Biochemist: The target is an XRE family transcriptional regulator from Campylobacter: MQSFKWQISKRLKQAMRERDIDNLTLVRRTDELYSRSHPGHDEDMRAEVYTVLDEYAPNVDIEIFDLVCKILDVKIELGKDA

The starting antibody Fv, numbered sequentially along each chain, is: VH: DVQLQESGPSLVKPSQTLSLTCSVTGDFDSDDDLSWIRKFPGNRLEYMGFVNDDGDAYYNPSLKSRISITRDTSKNQYYLDLNSVTTEDTATYYCANGGLGYWGQGTLVTVSA VL: DIVLTQSPATLSVTPGNSVSLSCRASQSIELLLHWYQQKSHESPRLLIKYAVKRLSGIPSRFSGSGSGTDFTLSINSVETEDFGMYFCQQSLPKIYTFGGGTKLEIK

Computed backbone of the complex, before any changes:
């Protein structure tokens, strides 16, 4: 069974294909949103976006992950016991 | 944990086909890609190509039509065939996953008359 | 074809000193540059992805920088276990390419 990170990265790339958004556009939009949420912050977070999309990268910045999901309109829901 | 292991002959004659097997055990998922890489004498690395989880293979253009990478999902094995070898194909051959995070130990193949 | 040129080919250093290894791409690959270490009789080990992201378990003395065409791997205070070959690799197209390597050796 593939890890949750692998599955999530695949789902995000599928959403990119559905919306016709390429990697560079996603990186740019995510960086723009991150910068708005962190006034005065000059850190370049572009590498973190690539990490979110990469099935082989086990670690991810959760804030960047959330922004990517919002840009791609991918909703993650926590399940409940039945 | 993933383990990859290359196997095959260590000596091949010029004009023959070099055939290697990569056996995969552990947490390696059949949905991952499998890559072949070789290291020449002098420490130069060349990415040879990969096969994806659908069985589609993609090759380095420098190898032209000499290369074939295939898989047998029932055996968790992947195969490299390199046709019409010359002494310039002498190298250590590695298999690795698609992300190149997990590598086999490598196997030295010498092409010599 | 994307060519990665590593320099210097050989770098001699006394343990405790710091070094920088260069990788230059023939065209922009933005952040799609990754660094590997290979010691004698071992398989390559991935150190850094996307120019700057150190993998879990890699010592903090390793760091990467750069984007576009110019990339650097820095090793602060080289230790004896660090000697060996270092390769950069690009992942812009799915058929990857590697740099020619830098040999890090004891001075």
């Amino acid at each position: 069974m593939q890890s949750f990170k692998w599955q999530i990265s695949k789902r995000l790339k599928q959403a990119m294909r559905e919306r016709d958004i390429d990697n560079l556009t996603l990186v740019r939009r995510t960086d723009e949103l991150y910068s708005r949420s962190h006034p005065g912050h000059d850190e370049d977070m572009r590498a973190e976006v690539y990490t979110v999309l990469d099935e082989y990268a086990p670690n991810v910045d959760i804030e960047i992950f959330d922004l990517v999901c919002k840009i791609l309109d991918v909703k993650i829901e926590l399940g409940k016991d039945a | 944990d993933v383990q990859l292991q290359e196997s095959g002959p260590s000596l091949v004659k010029p004009s023959q086909t070099l055939s290697l097997t990569c056996s995969v055990t552990g947490d390696f998922d059949s949905d991952d890609d499998l890559s072949w890489i070789r290291k020449f004498p002098g420490n130069r690395l060349e990415y040879m190509g990969f096969v994806n989880d659908d069985g589609d293979a993609y090759y380095n253009p420098s190898l032209k039509s000499r290369i074939s990478i295939t898989r047998d999902t029932s055996k968790n094995q992947y195969y490299l065939d390199l046709n019409s070898v010359t002494t310039e194909d002498t190298a250590t051959y590695y298999c690795a996953n698609g992300g190149l995070g997990y590598w086999g130990q490598g196997t030295l193949v010498t092409v010599s008359a | 074809d994307i060519v990665l040129t590593q320099s210097p080919a050989t770098l001699s250093v006394t343990p405790g000193n710091s070094v920088s290894l260069s990788c230059r791409a023939s065209q922009s690959i933005e952040l799609l540059l990754h660094w590997y270490q290979q010691k004698s009789h071992e398989s390559p080990r991935l150190l850094i992805k996307y120019a700057v992201k150190r993998l879990s378990g890699i010592p903090s003395r390793f760091s990467g920088s750069g984007s576009g065409t110019d990339f650097t791997l820095s090793i602060n205070s080289v230790e004896t276990e660090d000697f060996g070959m270092y390769f950069c690799q690009q992942s812009l197209p799915k058929i990857y390419t590697f740099g020619g390597g830098t040999k890090l050796e004891i001075k």

Structural biologist: Every structure and outcome here comes from computational prediction, not measurement.

Biochemist: The starting Fv is our template. The first mutant has heavy D33S and G99Q, both at residues grazing target Y56, plus light Y50W and K53Y. Light Y50 touches target Y50 and hydrogen-bonds to D54; light K53 touches A47 and salt-bridges to E48. I claim it binds better. Agree?

Structural biologist: Disagree; it is predicted to bind far worse, with no reliable pose. Losing the polar links to the target's acidic residues may contribute, but no swap can be singled out.

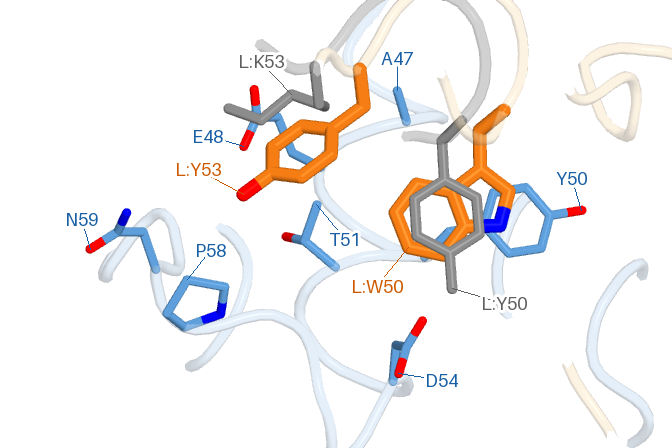
Light Y50W and K53Y near target A47, E48, Y50 and D54, with old side chains gray, new ones orange and target residues blue. Throughout, dashed lines are the polar contacts of just the one model drawn; the text counts only contacts that most of the models share.

Biochemist: Light L32 rests against target Y50. True or false: L32W weakens binding.

Structural biologist: True, the prediction is far weaker, and the complex no longer settles into a trustworthy arrangement. Tryptophan's double ring is probably too bulky here.

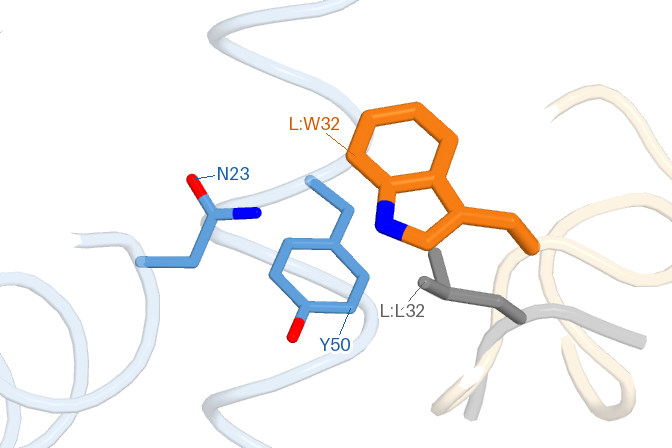
Light L32W beside target N23 and Y50.

Biochemist: Take light L32F at that same contact, with heavy S30T, where the serine has no lasting contact. A weaker or stronger partner?

Structural biologist: Weaker, the prediction suggests. Light F32 still meets target Y50 and heavy T30 stays uninvolved, so the contacts don't explain the drop.

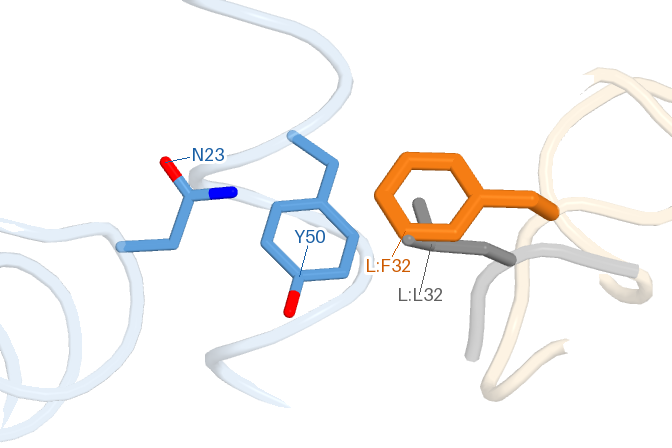
Light L32F with target N23 and Y50.

Biochemist: Now light L32F comes with light Y96P and heavy D32I and G101L. Heavy D32 touches target W6 and hydrogen-bonds to Y56; heavy G101 and light Y96 make no consistent contact. Would this compromise the hold?

Structural biologist: Unlikely; the predicted hold tightens, and this becomes the template. Heavy L101 reaches target P58, a natural nonpolar pairing. Heavy I32 only brushes Q2, but heavy D33 takes over hydrogen bonding to Y56, and heavy D31 bonds to the backbone of M1. Light F32 stays on target Y50, and light P96 remains out of contact. The credit belongs to the set.

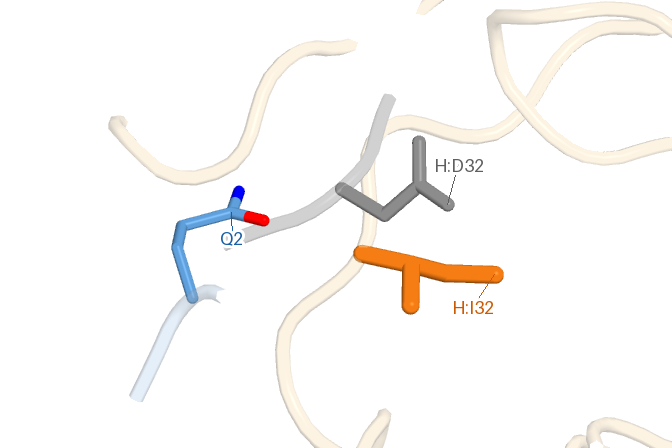
Heavy D32I near target Q2, with the old binder laid onto the new pose.

Biochemist: Next come light F32N and Y50F. Both old rings touch target Y50, and the tyrosine also meets A47 and hydrogen-bonds to D54. Is this a gain-of-binding mutant?

Structural biologist: No, it loses predicted binding. Light N32 falls out of contact. Light F50 keeps its neighbors and adds T51, but has no hydroxyl for D54, which also loses its salt bridge to light K49. Light L55 reaching P58 apparently cannot compensate.

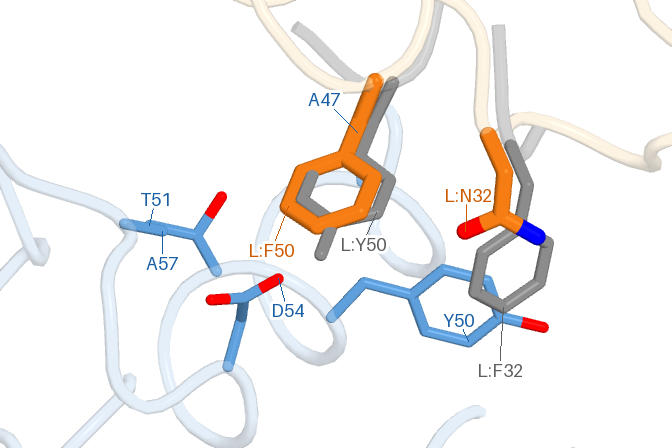
Light Y50F and F32N near target A47, Y50, T51 and D54.

Biochemist: Consider heavy D53A and G99L with light F32I and V52A. Heavy D53 hydrogen-bonds to target Q2 and touches W6, heavy G99 grazes Y56, light F32 meets Y50, and light V52 meets D44. Is binding increased, decreased or unchanged?

Structural biologist: Sharply decreased in the prediction, with no dependable pose. Alanine cannot keep the side-chain bond to Q2, and leucine may not fit where glycine sat, though neither is tested alone.

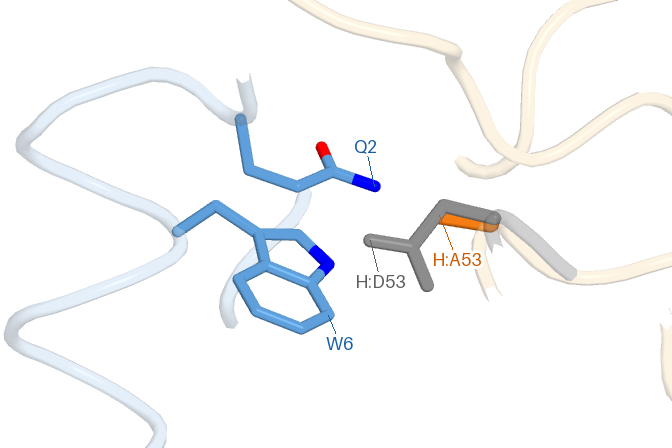
Heavy D53A near target Q2 and W6, with the mutant laid onto the template's pose.

Biochemist: This mutant puts D53H at that heavy contact with Q2 and W6, alongside light E30D, F32L and L55M. Light E30 hydrogen-bonds to target Y50, F32 leans on it, and L55 skims N59. I say it beats the template. Agree?

Structural biologist: Disagree; the modelled binding is worse. Light D30 keeps the hydrogen bond and adds a salt bridge to target R46, light M55 contacts N59, and light L32 still meets Y50. But heavy H53 retains only W6, and light L31 leaves target Y50. Those losses may outweigh the gains.

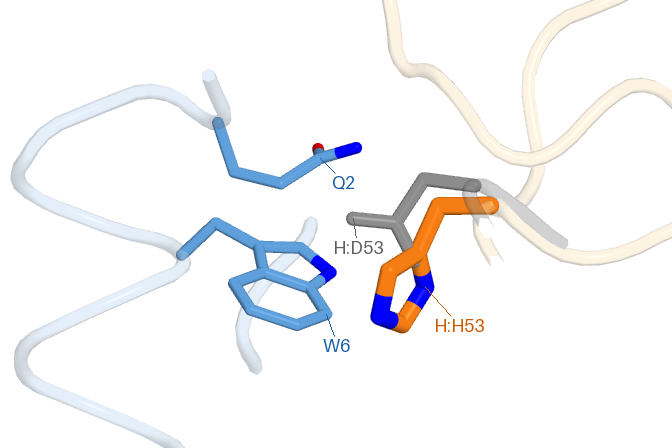
Heavy D53H beside target Q2 and W6.

Biochemist: Light L31 touches target R46, A47 and Y50. Light K49, in the framework, salt-bridges to D54 and touches A57. True or false: L31M with K49H makes a weaker binder.

Structural biologist: False, it is predicted to be stronger and becomes the template. Light M31 keeps R46 and Y50. Light H49 gives up the salt bridge but lies against T51 and A57. Target T51 also gains contact with light Y50 and a hydrogen bond from light K53, so a snugger fit around that threonine may explain the pair's effect.

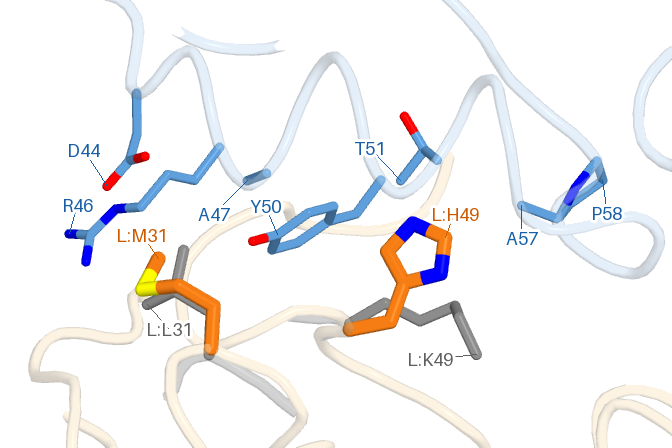
Light L31M and K49H near target R46, A47, Y50, T51 and A57.

Biochemist: What about light F32L alone, at the contact with target Y50? Weaker or stronger?

Structural biologist: Weaker, by the prediction. Leucine still reaches the tyrosine, but a flat ring probably fits it better in this template. Phenylalanine's earlier setback came in a different background, with a second swap.

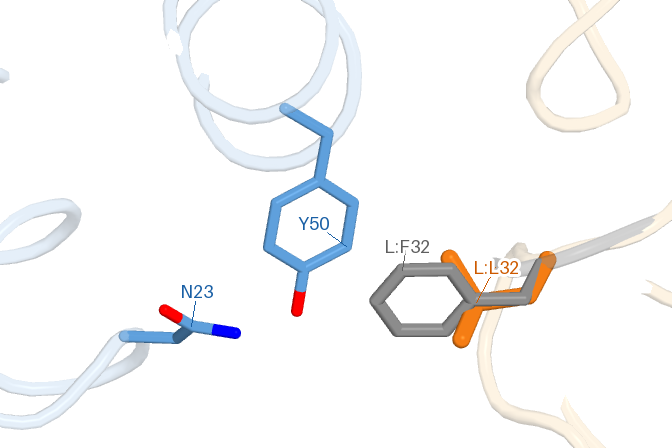
Light F32L next to target N23 and Y50.

Biochemist: Try heavy D31E and L101M with light F32Y and Y50F. Heavy D31 makes a backbone hydrogen bond with target Q2, and heavy L101 touches P58. The light rings meet target Y50, and light Y50 bonds to D54. Would the hold suffer?

Structural biologist: Yes, the computed hold is far poorer. Heavy E31 bonds to the backbone of M1, heavy M101 keeps P58, and light Y32 adds a hydrogen bond to N23. However, the bonds from light Y50 to D54 and light K53 to T51 disappear, which plausibly matters more.

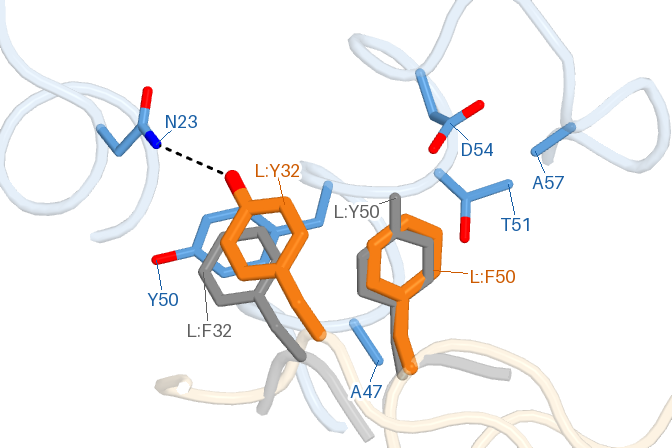
Light Y50F and F32Y near target N23, Y50, T51 and D54.

Biochemist: Does heavy D31T, at that backbone bond with target Q2, count as a gain of binding?

Structural biologist: No, predicted binding is about the same, and the template stays. Threonine only brushes M1 and Q2, so that bond seems dispensable.

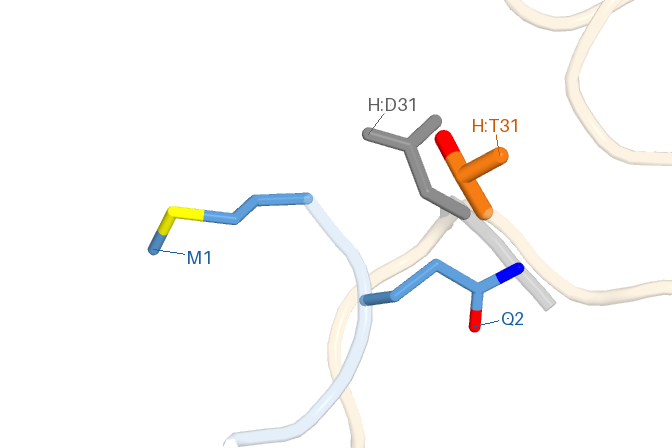
Heavy D31T beside target M1 and Q2.

Biochemist: Classify heavy I32Q, D33Y and F50L with light S56D. Heavy I32 skims target Q2, heavy D33 hydrogen-bonds to Q2 and Y56, heavy F50 has no regular contact, and light S56 grazes N59. Increased, decreased or unchanged?

Structural biologist: Greatly decreased, as modelled. Heavy Q32 touches Q2 and Y56, light D56 hydrogen-bonds to N59, and heavy L50 stays uninvolved. Heavy Y33 has a backbone bond with Y56 but loses Q2. The compact aspartate may link those residues better, or shrinking heavy F50 may disturb the Fv itself.

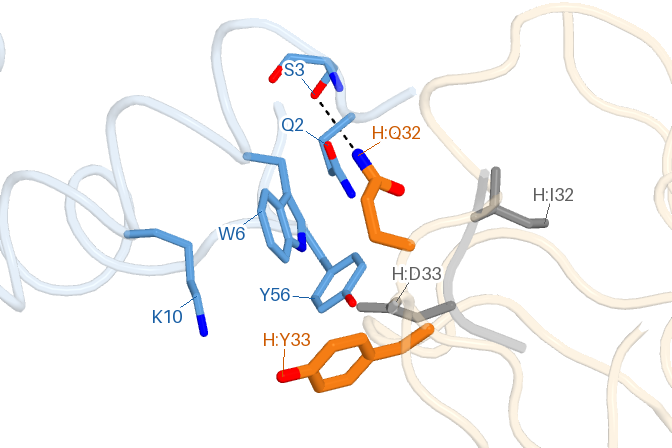
Heavy D33Y and I32Q near target Q2, W6 and Y56.

Biochemist: Light F32I and S56T change the residues against target Y50 and N59, respectively. My claim is better binding. Agree?

Structural biologist: Disagree; it is expected to bind worse. Light T56 gains hydrogen bonds to N59, light M31 reaches D44, and light I32 still touches Y50. As with leucine, I suspect the missing ring, although here it isn't isolated.

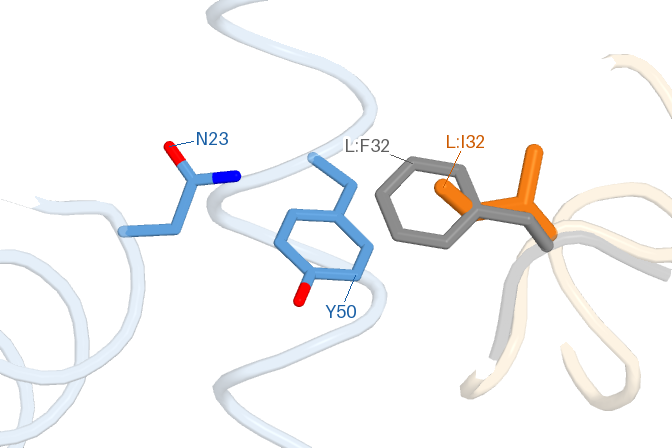
Light F32I with target N23 and Y50.

Biochemist: Now heavy D29L, D53Q and G99L with light F32G. Heavy D29 bonds to the backbone of target M1, heavy D53 bonds to Q2, heavy G99 skims Y56, and light F32 meets Y50. True or false: binding weakens.

Structural biologist: True, it is predicted to weaken greatly, and no credible pose emerges. Every mutant replacing heavy G99 has lost its pose, which suggests tight space there, but each carries other swaps too.

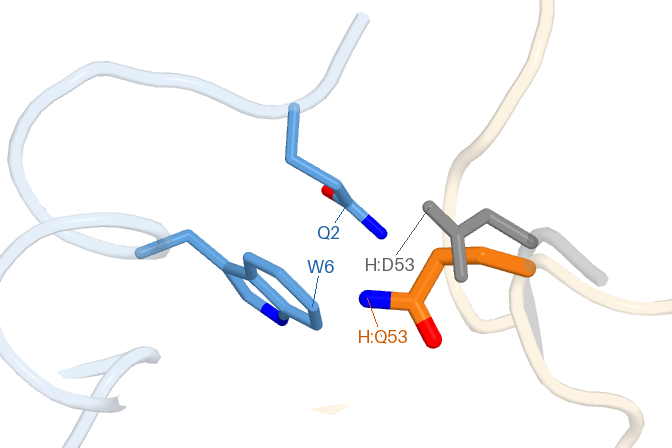
Heavy D53Q near target Q2 and W6, with the mutant laid onto the template's pose.

Biochemist: Heavy L101 sits against target P58. Is L101Q a weaker or stronger partner?

Structural biologist: Weaker, it appears from the model. Glutamine only grazes Y56 and P58. A polar amide is probably a poor substitute for leucine against proline's nonpolar ring.

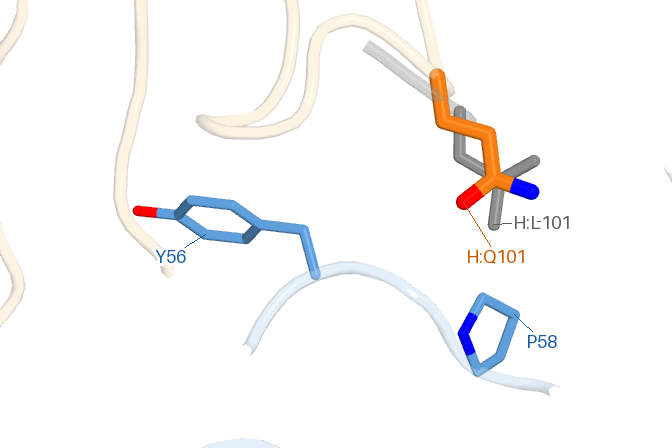
Heavy L101Q near target Y56 and P58.

Biochemist: Combine heavy D29G and D31E, at the hydrogen bonds with target M1 and Q2, with light F32Y and Y50F, the rings against target Y50. Light Y50 also bonds to D54. Would that compromise the hold?

Structural biologist: Yes, severely, according to the prediction. Heavy G29 loses contact, while heavy E31 keeps the backbone bond and both light rings stay on target Y50. The bond to D54 is gone, and T51 loses light H49 and its bond from light K53. The same light pair has fared badly before, suggesting that the hydroxyl's placement matters.

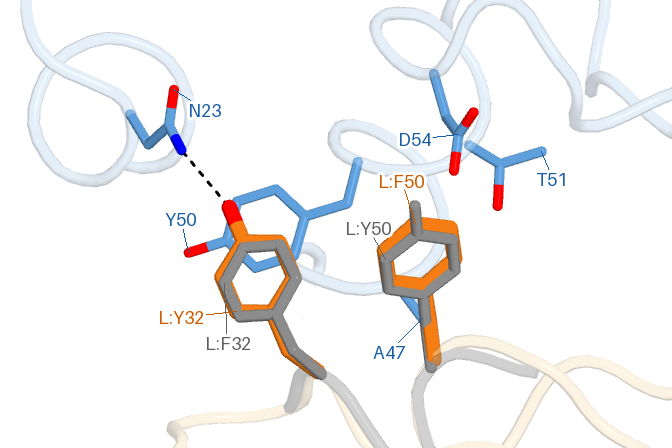
Light Y50F and F32Y beside target N23, A47, Y50, T51 and D54.

Biochemist: Light E30 hydrogen-bonds to target Y50. Is E30D by itself a gain-of-binding swap?

Structural biologist: Yes, it gains predicted binding and becomes the template. Aspartate keeps that bond, nestles against the tyrosine and salt-bridges to R46, which also gains a hydrogen bond with light S67. The shorter side chain seems to position the charge better. Its benefit was probably masked earlier by the accompanying swaps.

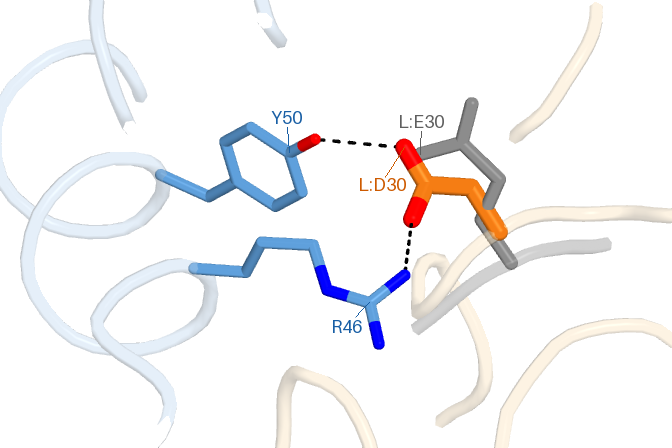
Light E30D with target R46 and Y50.

Biochemist: Then classify light D30H, at that link to target R46 and Y50. Increased, decreased or unchanged?

Structural biologist: Heavily decreased in the prediction, leaving no convincing pose. Histidine is bulkier and lacks the negative charge that pairs with arginine, and either could be responsible.

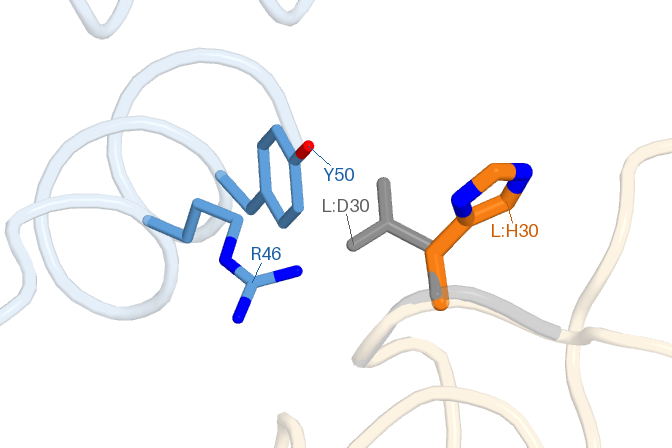
Light D30H near target R46 and Y50, with the mutant laid onto the template's pose.

Biochemist: Which design comes out best overall?

Structural biologist: The one carrying heavy D32I and G101L with light E30D, L31M, L32F, K49H and Y96P. It is predicted to bind far better than the start, with a confidently modelled interface: VH: DVQLQESGPSLVKPSQTLSLTCSVTGDFDSDIDLSWIRKFPGNRLEYMGFVNDDGDAYYNPSLKSRISITRDTSKNQYYLDLNSVTTEDTATYYCANGGLLYWGQGTLVTVSA VL: DIVLTQSPATLSVTPGNSVSLSCRASQSIDMFLHWYQQKSHESPRLLIHYAVKRLSGIPSRFSGSGSGTDFTLSINSVETEDFGMYFCQQSLPKIPTFGGGTKLEIK

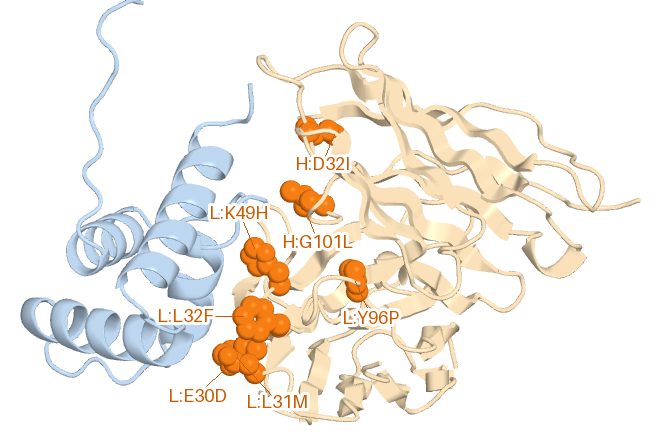
The final complex, with the target pale blue, the binder pale orange and side chains that differ from the start as orange spheres.

Biochemist: So what does this target want from a binder?

Structural biologist: The predictions favor a light chain fitted along the target helix from R46 to T51. That means a short acid at light 30 for R46 and Y50, with phenylalanine at light 32 against the same tyrosine. Light M31 and H49, supported only as a pair, touch that helix too. Light Y50 offers its hydroxyl to target D54, and light K53 offers a positive charge to E48 and a hydrogen bond to T51, though neither is tested alone.

On the heavy chain, they favor a nonpolar leucine at 101 against target P58. They also support, less directly, aspartates at 33 and 53 for hydrogen bonds to Q2 and, from 33, to Y56. Heavy 31 tolerates threonine.

They argue against histidine at light 30, tryptophan at light 32 and glutamine at heavy 101. In the later templates, smaller residues at light 32 also fare worse. Replacing heavy G99 or removing the hydroxyl of light Y50 looks risky, although that evidence comes only from combined swaps. Extra hydrogen bonds to target N23 or N59 do not rescue the mutants that make them.